Engineer: The most distinctive feature of this site is a tryptophan on a strand of the target, with acidic side chains close by. The target is the outer membrane protein assembly factor BamE domain-containing protein from Lautropia, and the binder is a nanobody. These are the starting sequences, each numbered sequentially from its first residue.
Target: MKSAKPSNTVSSQAFAPRSWRHRAWALLLAITPLGAACDFIAQKDLTPGQSTEADVRRWMGQPEMIWEESDGSRTLEYPRGPMGKETYFVTIGADGRYRRIEQVLTEENFRKVQPGMTRDQVRQILGKPGEISRFKRQNEEVWGWRYLEATQRTMFFYAHFDQDTGLLKRTDQMQDWKTSKH
Starting binder: EVQLVESGGGLVQPGGSLRLSCAASGRTSSDVDMAWFRQAPGQEREFVAGIRWRYRAHLYADSVRGRFTNSRDNSKNTLYLQMNSLRAEDTAVYYCAAKVSPVQLRDFPASKFSYWGQGTLVTVSS

Here is the predicted structure of the unmutated complex.
Amino acid sequence: MKSAKPSNTVSSQAFAPRSWRHRAWALLLAITPLGAACDFIAQKDLTPGQSTEADVRRWMGQPEMIWEESDGSRTLEYPRGPMGKETYFVTIGADGRYRRIEQVLTEENFRKVQPGMTRDQVRQILGKPGEISRFKRQNEEVWGWRYLEATQRTMFFYAHFDQDTGLLKRTDQMQDWKTSKH
Amino acid sequence: EVQLVESGGGLVQPGGSLRLSCAASGRTSSDVDMAWFRQAPGQEREFVAGIRWRYRAHLYADSVRGRFTNSRDNSKNTLYLQMNSLRAEDTAVYYCAAKVSPVQLRDFPASKFSYWGQGTLVTVSS
Repeated sequence: MKSAKPSNTVSSQAFAPRSWRHRAWALLLAITPLGAACDFIAQKDLTPGQSTEADVRRWMGQPEMIWEESDGSRTLEYPRGPMGKETYFVTIGADGRYRRIEQVLTEENFRKVQPGMTRDQVRQILGKPGEISRFKRQNEEVWGWRYLEATQRTMFFYAHFDQDTGLLKRTDQMQDWKTSKH
Repeated sequence: EVQLVESGGGLVQPGGSLRLSCAASGRTSSDVDMAWFRQAPGQEREFVAGIRWRYRAHLYADSVRGRFTNSRDNSKNTLYLQMNSLRAEDTAVYYCAAKVSPVQLRDFPASKFSYWGQGTLVTVSS
């Protein structure tokens, strides 16, 4: 099986001595885990039917995307990639009240991702990918999401799109060899 | 205020191809969702293809997926629709439309688009 995992030199930035600019960059990445801690606290402090969208934004930050649903409710997209292993969709009712938070990087949702889907359809299921790679020889654009499996294994889900049509050709799931706990 | 002007319509035989253009002008942010709609005689206006500003996602109606390709040239502020393998049922007036909003819709219902071009006629007949 050909590894369709996009080779990403960003994940290898931990090699070689770096200038202070690169160390400052690494410190910004360390702050990212604090965002994940805020997500956990927000889940404890948000009360369905009572908390407001302002409360959600206070605890989770600015959403990456806001989707308006046909019934007037909204879905706030909170991707935590490329370094995080979560993507949250938060539902705000038409009345402006928080209803639920969902982690969307799940096997159930991965099964919904089928060949023939557009990038937009896949984005609406899984949210913003943590990584996009383009492979001219294979004529593909590959979207990747890092996620945490129930057994604490770090995994990647990949969606391979034909670069000309924009339609999904196939998907892959792989263990993240460097960050997985065995 | 956004003004939209379509061009490129015409008469073509089944199996043929056409490319439509939609030139956008006026006071727009660079962050505008744009779409193609079409209306055949006696039919309601239907979504054909669109592009979301935020991540350049391409959307297609099921009836045209795989045959039509949309694209956007931001330097010319122009939306294109490449139509291949045309069929008689593709005969319609094609409209360019734009939506200026920070909130994204799940799909592109015509009622949510505020700016419309005058349309360009595409006729597919043998």
What does the starting binder do around that tryptophan?

Analyst: It surrounds Trp67 from two loops. In CDR2, binder Arg52 packs against target Trp67 and pairs its charge with target Asp120, while binder Tyr55 lies against Met65, Trp67 and Arg123. In CDR3, binder Gln104 covers Met65 and Trp67, and its backbone hydrogen-bonds to the backbone of Ile66 and Glu68. Binder Arg106 forms a salt bridge with Glu69. Structures and binding effects here are all computed; none has been measured.

Engineer: The first mutant carries Tyr55Phe and Arg56Gly in CDR2 and Pro109Lys in CDR3. Tyr55 packs on target Met65, Trp67 and Arg123 and hydrogen-bonds to Asp120; Arg56 and Pro109 have no steady contact. Do these substitutions weaken the interaction between the binder and the target?

Analyst: No, the predicted interaction tightens, and all three carry forward. Phe55 keeps the packing but loses the hydrogen bond to Asp120. Gly56 still touches nothing steadily, and Lys109 only grazes Ser70. The aromatic ring may matter more at position 55 than the hydroxyl, though three substitutions share the gain.

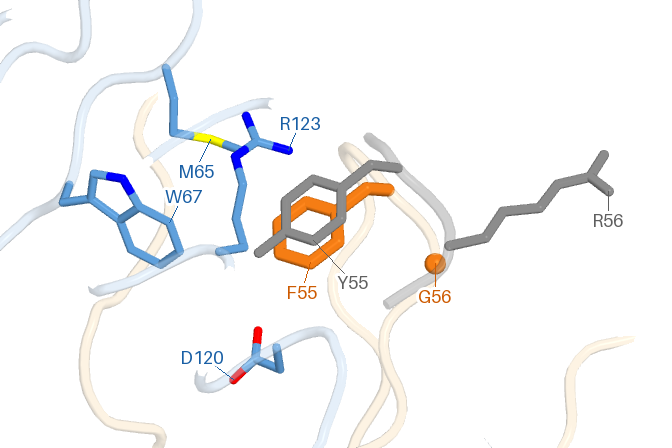
Tyr55Phe and Arg56Gly near target Met65, Trp67, Asp120 and Arg123, with the old side chains gray, the new ones orange and the target's residues blue. In every panel, a dashed line is a polar contact in that particular model; the text follows the consensus of the predictions, so the two can differ.

Engineer: On that running best, take Ala57Ser in CDR2 with Asp107Glu in CDR3. Ala57 packs on target Asp120, and Asp107 hydrogen-bonds to Ser70. Is the pair expected to be affinity-enhancing or affinity-reducing?

Analyst: Expected to be neither, so the running best stays as it is. Ser57 still packs on Asp120, while Glu107 keeps only a light touch on Ser70. Both changes are small and preserve the general character of the site, which probably explains the flat result.

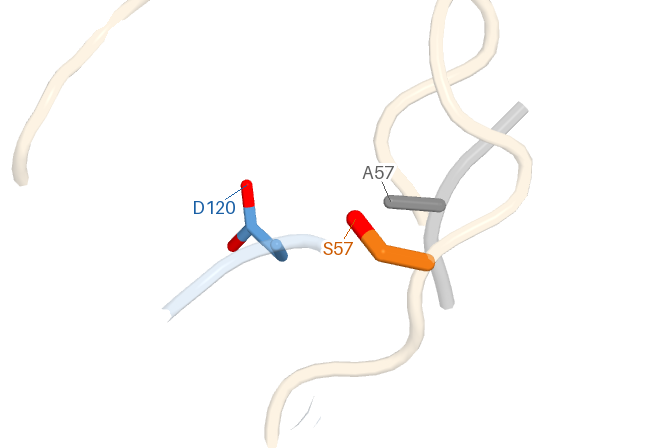
Ala57Ser in the binder, beside target Asp120.

Engineer: Now two neighbours in CDR3, Leu105Tyr and Arg106Lys. Leu105 packs on target Glu68. Arg106 packs on Trp67 and Glu69, forms a salt bridge with Glu69, hydrogen-bonds to Gln124 and pairs its backbone with that of Glu68. Would this be a step backward for the binder?

Analyst: Yes, binding is predicted to worsen, and neither substitution is kept. Tyr105 still packs on Glu68. Lys106 keeps the salt bridge and the backbone pairing, but it only packs on Gln124 where arginine had a hydrogen bond. That lost bond is a plausible cause, although Leu105Tyr could contribute.

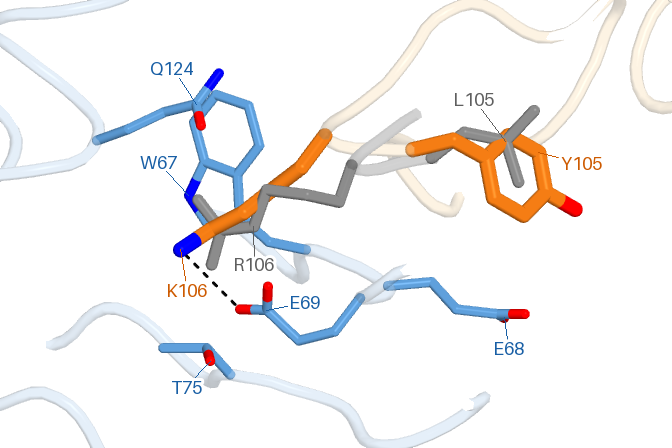
Leu105Tyr and Arg106Lys, with target Trp67, Glu68, Glu69, Thr75 and Gln124.

Engineer: Asp107Glu returns here, paired with Gln104Thr. Gln104 packs on target Met65 and Trp67 while its backbone bonds to that of Ile66 and Glu68; Asp107 hydrogen-bonds to Ser70. Does this pair render the binder less effective at binding the target?

Analyst: No, it is predicted to be more effective, and both substitutions join the running best. Thr104 keeps every contact listed for Gln104, and Glu107 again just brushes Ser70. A shorter side chain may suit the surface beside Trp67 better. Asp107Glu was part of a neutral pair earlier, which points toward Gln104Thr without isolating it.

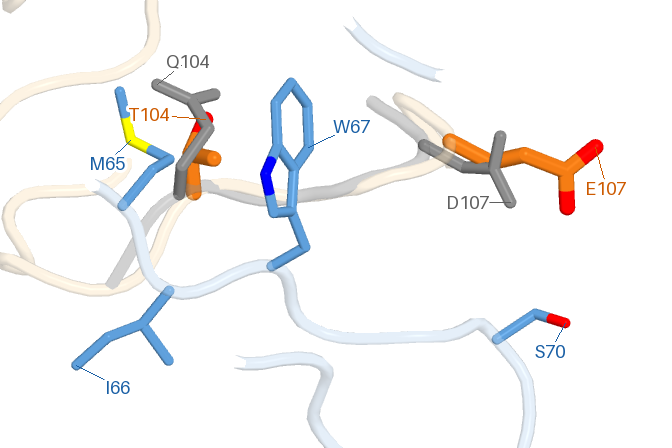
Gln104Thr and Asp107Glu, with target Met65, Ile66, Trp67 and Ser70.

Engineer: The next mutant combines Leu59Val in CDR2 with Leu105Lys and Lys112Asp in CDR3. Leu59 packs on target Asp120, Leu105 packs on Glu68, and Lys112 forms a salt bridge with Glu68. Do these weaken the interaction?

Analyst: Yes, the model has them weakening it greatly, and the running best is unchanged. Val59 and Lys105 keep their predecessors' packing, but Asp112 has no steady contact. Phe55 also loses Met65, and Arg106 loses its backbone pairing with Glu68. Placing a negative charge near acidic Glu68 is a likely liability, but the three effects cannot be separated.

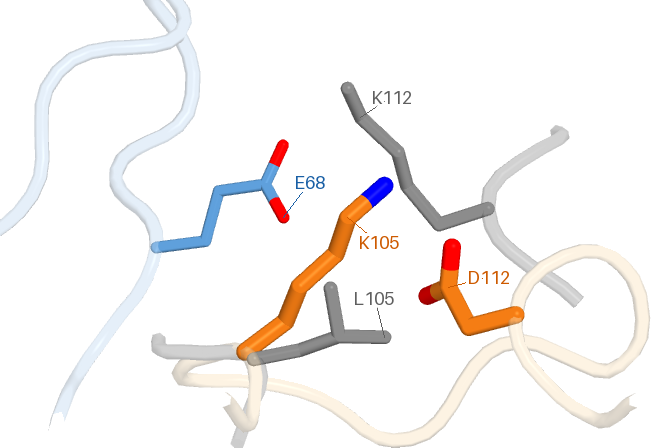
Leu105Lys and Lys112Asp, with target Glu68.

Engineer: Consider Arg106Phe with Glu107Leu. Arg106 packs on target Trp67 and Glu69, with a salt bridge to Glu69, a hydrogen bond to Gln124 and backbone pairing to Glu68. Glu107 lightly touches Ser70. Is this expected to be affinity-enhancing or affinity-reducing?

Analyst: Expected to be strongly reducing, so neither is adopted. The modelled complex does not settle into a dependable arrangement, so there are no new contacts to trust. Phenylalanine has no charge to pair with Glu69, which probably hurts, though Glu107Leu changes at the same time.

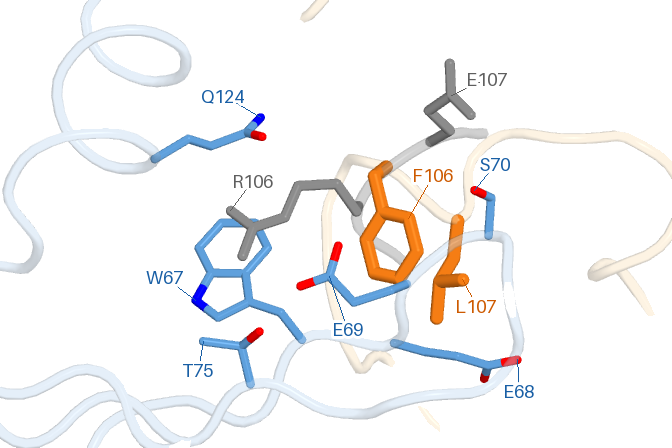
Arg106Phe and Glu107Leu laid onto the earlier design's pose, with target Trp67, Glu68, Glu69, Ser70, Thr75 and Gln124.

Engineer: Thr104Ser and Leu105Val are both modest reductions in size. Thr104 packs on target Met65 and Trp67 and pairs its backbone with Ile66 and Glu68; Leu105 packs on Glu68. Would they be a step backward?

Analyst: No, the prediction is more like standing still, and the running best holds. Ser104 keeps the backbone pairing and Trp67 but gives up Met65. Val105 has only faint contact with Trp67 and Glu68. Nearby, Ala57 loses Asp120, and Arg106 exchanges its backbone bond to Glu68 for one to Gln124 and stops packing on Glu69. Similar side-chain character may explain why so little changes overall.

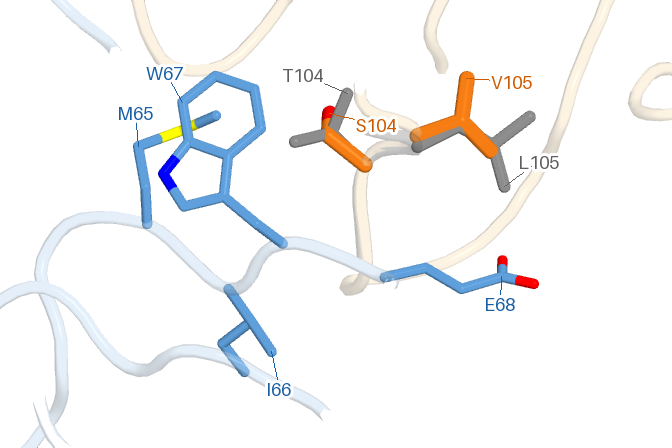
Thr104Ser and Leu105Val, with target Met65, Ile66, Trp67 and Glu68.

Engineer: Arg106Phe appears again, now with Lys99Arg at the start of CDR3. Lys99 forms a salt bridge with target Glu68; Arg106 has the Trp67, Glu68, Glu69 and Gln124 contacts already described. Does this mutant render the binder less effective?

Analyst: Yes, far less effective by prediction, and it is set aside. Again no trustworthy arrangement emerges. Lys99Arg preserves the positive charge, whereas Arg106Phe removes one facing Glu69. Since Arg106Phe is common to two large predicted losses with different partners, suspicion falls on it, short of proof.

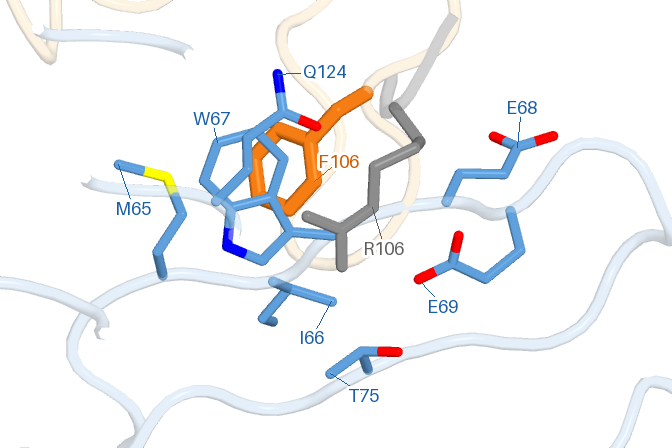
Arg106Phe laid onto the earlier design's pose, with target Met65, Ile66, Trp67, Glu68, Glu69, Thr75 and Gln124.

Engineer: Back to CDR2, with Phe55Asp and Leu59Met. In the running best, Phe55 packs on target Met65 and Arg123, and Leu59 packs on Asp120. Do these substitutions weaken the interaction?

Analyst: Yes, the predicted weakening is large, and neither is retained. The model gives no reliable placement for the new side chains. Aspartate lacks the aromatic surface that Phe55 offers Met65, a reasonable explanation, but Leu59Met may also play a part.

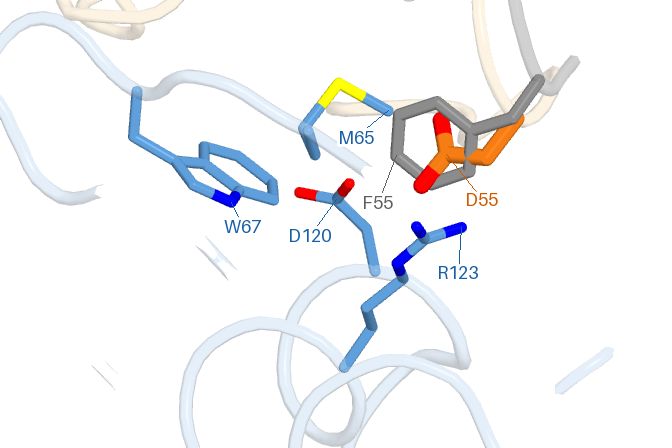
Phe55Asp laid onto the earlier design's pose, with target Met65, Trp67, Asp120 and Arg123.

Engineer: Arg52Asn in CDR2 is joined by Leu105His in CDR3. Arg52 packs on target Trp67 and forms a salt bridge with Asp120, and Leu105 packs on Glu68. Is this expected to be affinity-enhancing or affinity-reducing?

Analyst: Expected to be reducing, by a wide margin, so the running best stands. No dependable contacts can be read for Asn52 or His105. Asparagine is uncharged and cannot replace the salt bridge to Asp120, a likely part of the loss; the share due to Leu105His is unknown.

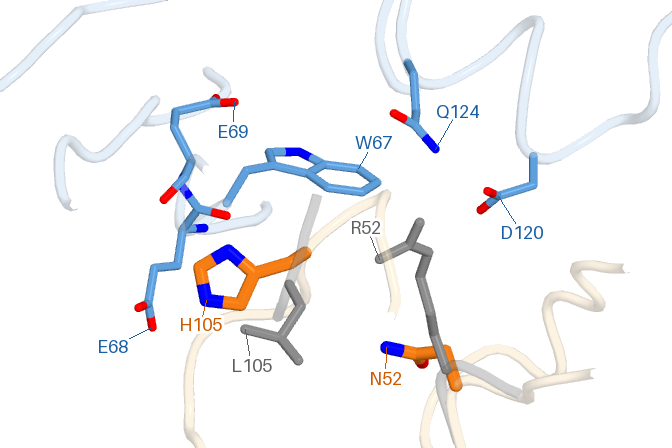
Arg52Asn and Leu105His laid onto the earlier design's pose, with target Trp67, Glu68, Glu69, Asp120 and Gln124.

Engineer: This mutant pairs Val32Asn in CDR1 with Val103Thr in CDR3. Val32 has no steady target contact, while Val103 packs on target Ile66 and Glu68. Would it be a step backward?

Analyst: No, a step forward in the predictions, and both substitutions enter the running best. Thr103 still packs on Ile66 and now hydrogen-bonds to Glu68. Asn32 remains without steady contact, and Lys112 loses its salt bridge with Glu68. The polar group at 103 probably suits Glu68 better than valine does, though Val32Asn is not ruled out as a contributor.

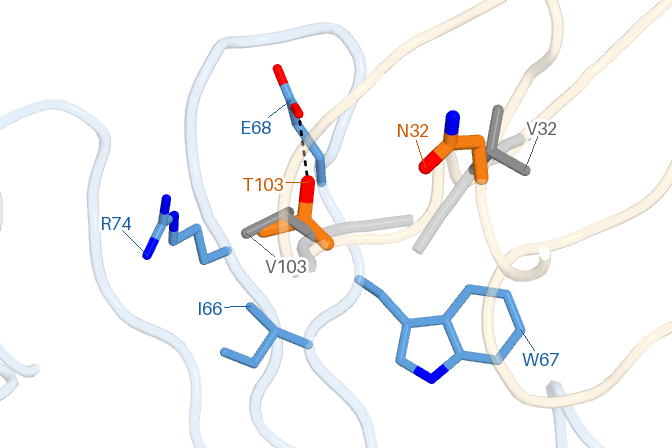
Val32Asn and Val103Thr, with target Ile66, Trp67, Glu68 and Arg74.

Engineer: Ala57Ser comes back, this time with Val100Asp in CDR3. Ala57 packs on target Asp120; Val100 makes no steady contact. Does the pair render the binder less effective?

Analyst: Yes, much less effective in the predictions, and it is not carried forward. Ser57 gains a hydrogen bond to Asp120, and Asp100 still touches nothing steadily. The contacts therefore don't explain the drop. An added negative charge facing an acidic target is one possible reason.

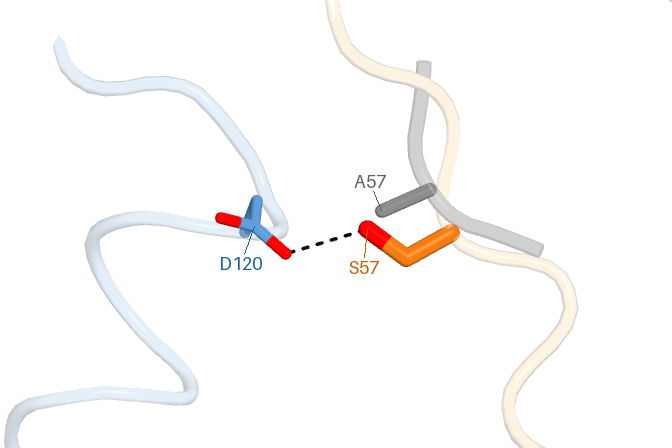
Ala57Ser in this mutant, with target Asp120.

Engineer: Keep Ala57Ser but replace its partner with Pro102Arg in CDR3. Ala57 packs on target Asp120, and Pro102 makes slight contact with Ile66. Do these weaken the interaction?

Analyst: Yes, the modelled interaction weakens, and the running best remains. Ser57 both packs on and hydrogen-bonds to Asp120, and Glu107 gains a hydrogen bond to Ser70, yet Arg102 has no steady contact. Losing the small nonpolar contact with Ile66 may contribute, but the pair does not isolate it.

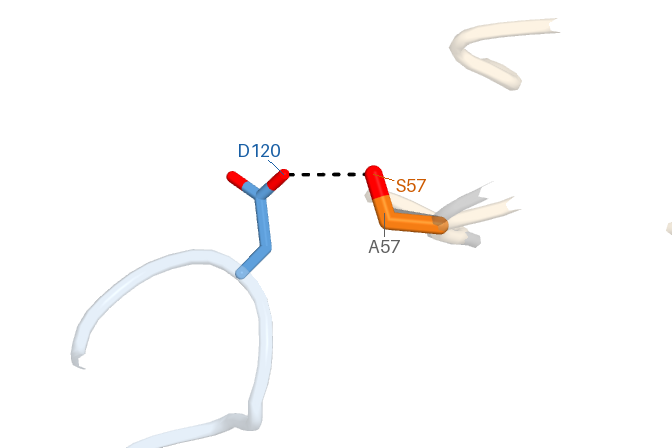
Ala57Ser alongside Pro102Arg in the same mutant, with target Asp120.

Engineer: Thr103Ile and Thr104Val make two adjacent CDR3 positions more hydrophobic. Thr103 packs on target Ile66 and hydrogen-bonds to Glu68. Thr104 packs on Met65 and Trp67, with backbone bonds to Ile66 and Glu68. Is this expected to be affinity-enhancing or affinity-reducing?

Analyst: Expected to be reducing, and severely, so both threonines stay. Ile103 packs on Ile66, Glu68 and Arg74 but loses the hydrogen bond. Val104 keeps all of Thr104's contacts. Lys112 regains its salt bridge with Glu68, while Leu59 loses Asp120. The missing polar group beside Glu68 is a plausible factor, although the contacts alone hardly account for so large a drop.

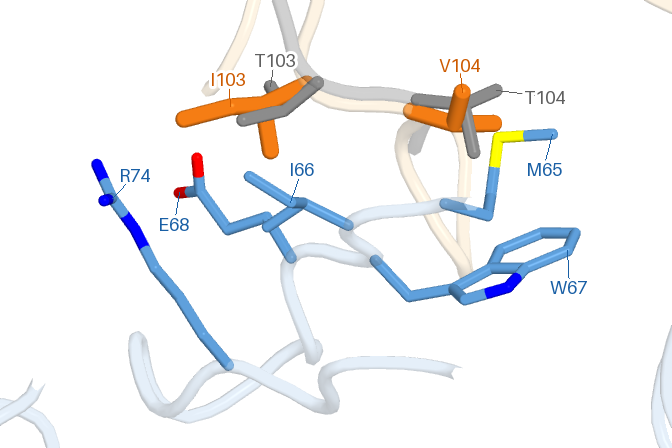
Thr103Ile and Thr104Val, with target Met65, Ile66, Trp67, Glu68 and Arg74.

Engineer: Ala57Ser and Pro102Arg reappear with Ser114Asp added in CDR3. Ala57 packs on target Asp120, Pro102 grazes Ile66, and Ser114 has no steady contact. Would this be a step backward?

Analyst: Yes, binding is again predicted to worsen, and nothing is adopted. Ser57 packs on and hydrogen-bonds to Asp120, while Arg102 and Asp114 find no steady partner. The result resembles that of the pair without Ser114Asp, so the added aspartate brings no evident rescue.

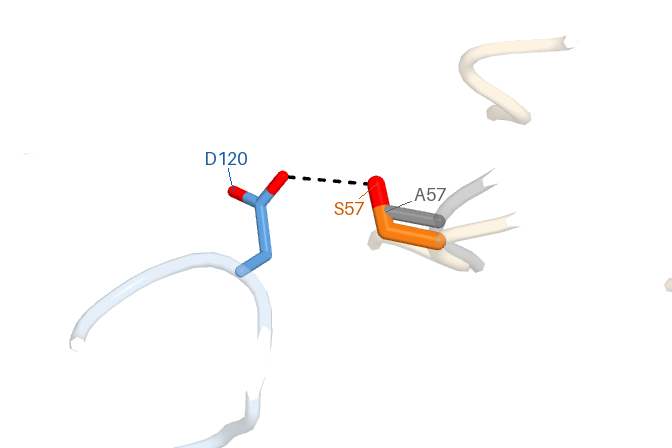
Ala57Ser in the mutant that also carries Pro102Arg and Ser114Asp, with target Asp120.

Engineer: Next, Arg52Phe with Thr103Pro. Arg52 packs on target Trp67 and Asp120 and forms a salt bridge with Asp120; Thr103 packs on Ile66 and hydrogen-bonds to Glu68. Does this render the binder less effective?

Analyst: Yes, far less effective according to the model, and the running best is untouched. There is no reliable arrangement from which to read new contacts. Phenylalanine could offer an aromatic surface to Trp67 but no charge for Asp120, which is probably costly. Thr103Pro changes a second contact point, so blame stays shared.

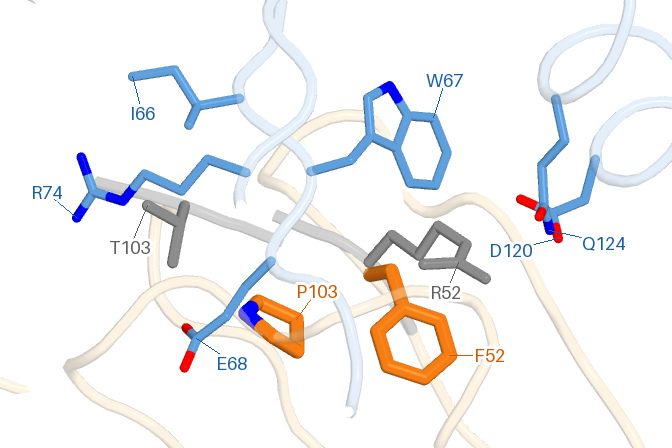
Arg52Phe and Thr103Pro laid onto the earlier design's pose, with target Ile66, Trp67, Glu68, Arg74, Asp120 and Gln124.

Engineer: Ala57Ser and Val100Asp return with Asp31Ile added in CDR1. Ala57 packs on target Asp120; neither Asp31 nor Val100 has a steady contact. Do the three weaken the interaction?

Analyst: No, the interaction is predicted to be essentially unaffected, so the running best is kept. Ser57 packs on and hydrogen-bonds to Asp120, and Ile31 and Asp100 still lack steady contacts. Compared with the pair alone, adding Asp31Ile recovers the large predicted loss. Removing one negative charge may offset the one introduced at position 100, but the contacts do not show this.

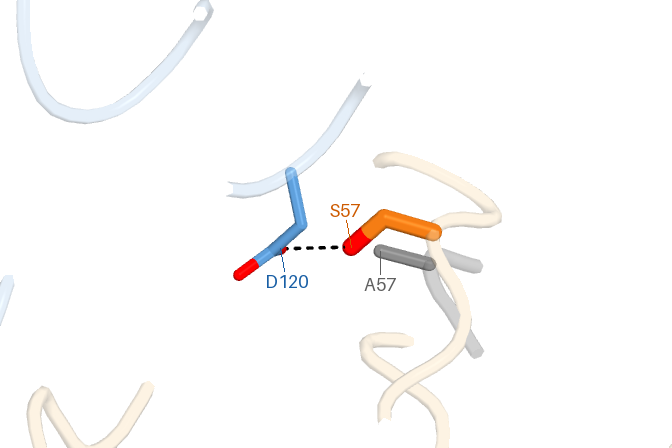
Ala57Ser in the mutant that also carries Asp31Ile and Val100Asp, with target Asp120.

Engineer: Take Arg52Ile, Lys99Val and Thr103Gln together. Arg52 packs on target Trp67 and Asp120 and pairs with Asp120, Lys99 forms a salt bridge with Glu68, and Thr103 packs on Ile66 and hydrogen-bonds to Glu68. Is this expected to be affinity-enhancing or affinity-reducing?

Analyst: Expected to be strongly reducing, and none of the three is accepted. The model offers no dependable new contacts. Two positive charges that face target acids disappear at once, a likely reason for the loss, while the effect of Thr103Gln stays hidden.

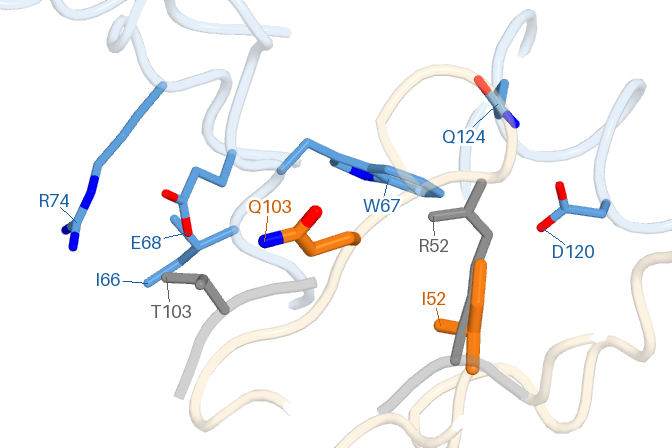
Arg52Ile and Thr103Gln laid onto the earlier design's pose, with target Ile66, Trp67, Glu68, Arg74, Asp120 and Gln124.

Engineer: Which design is the overall best, and how does it compare with the start?

Analyst: It is the mutant that added Val32Asn and Val103Thr, on top of Tyr55Phe, Arg56Gly, Pro109Lys, Gln104Thr and Asp107Glu. It is predicted to bind far better than the starting binder. In its modelled complex, Phe55 packs on target Arg123 and Trp143.
Best binder: EVQLVESGGGLVQPGGSLRLSCAASGRTSSDNDMAWFRQAPGQEREFVAGIRWRFGAHLYADSVRGRFTNSRDNSKNTLYLQMNSLRAEDTAVYYCAAKVSPTTLREFKASKFSYWGQGTLVTVSS

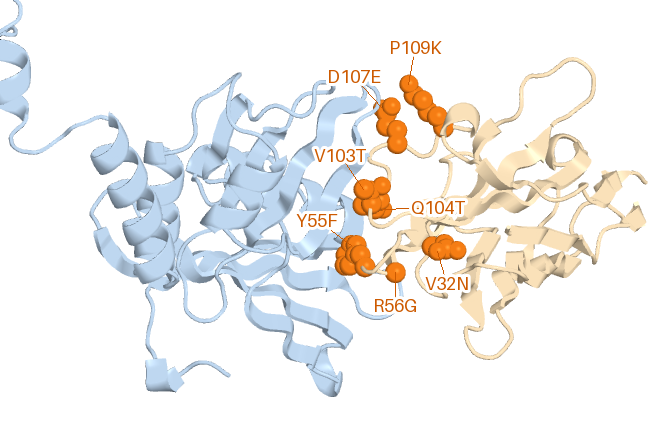
The whole final complex, with the target pale blue, the binder pale orange and the side chains that differ from the start shown as orange spheres.

Engineer: What does this target want from a binder?

Analyst: The predictions favor positive charge opposite its acids: Arg52 for Asp120, Arg106 for Glu69 and Lys99 for Glu68. Every mutant that replaces Arg52 or puts phenylalanine at 106 is predicted to lose heavily, always with a partner change. Lysine at 106 also accompanies a loss, so arginine looks preferable there.

Around Trp67, they favor an aromatic at 55, with phenylalanine ahead of tyrosine in a combined mutant, and a small polar residue at 104, where threonine does well and serine seems tolerated. Threonine is also the favored choice at 103, where it can meet both Ile66 and Glu68. At 105, leucine or valine looks safer than tyrosine, lysine or histidine, though each was tested with other changes. Position 57 accepts alanine or serine, but the extra hydrogen bond to Asp120 brings no visible benefit.

What to avoid is aspartate at 55 or 112, hydrophobic replacements for the key charges, and making 103 and 104 greasy together. Aspartate at 100 also looks risky unless something compensates, as Asp31Ile appears to. These remain patterns in predictions, and only binding experiments can show whether they hold.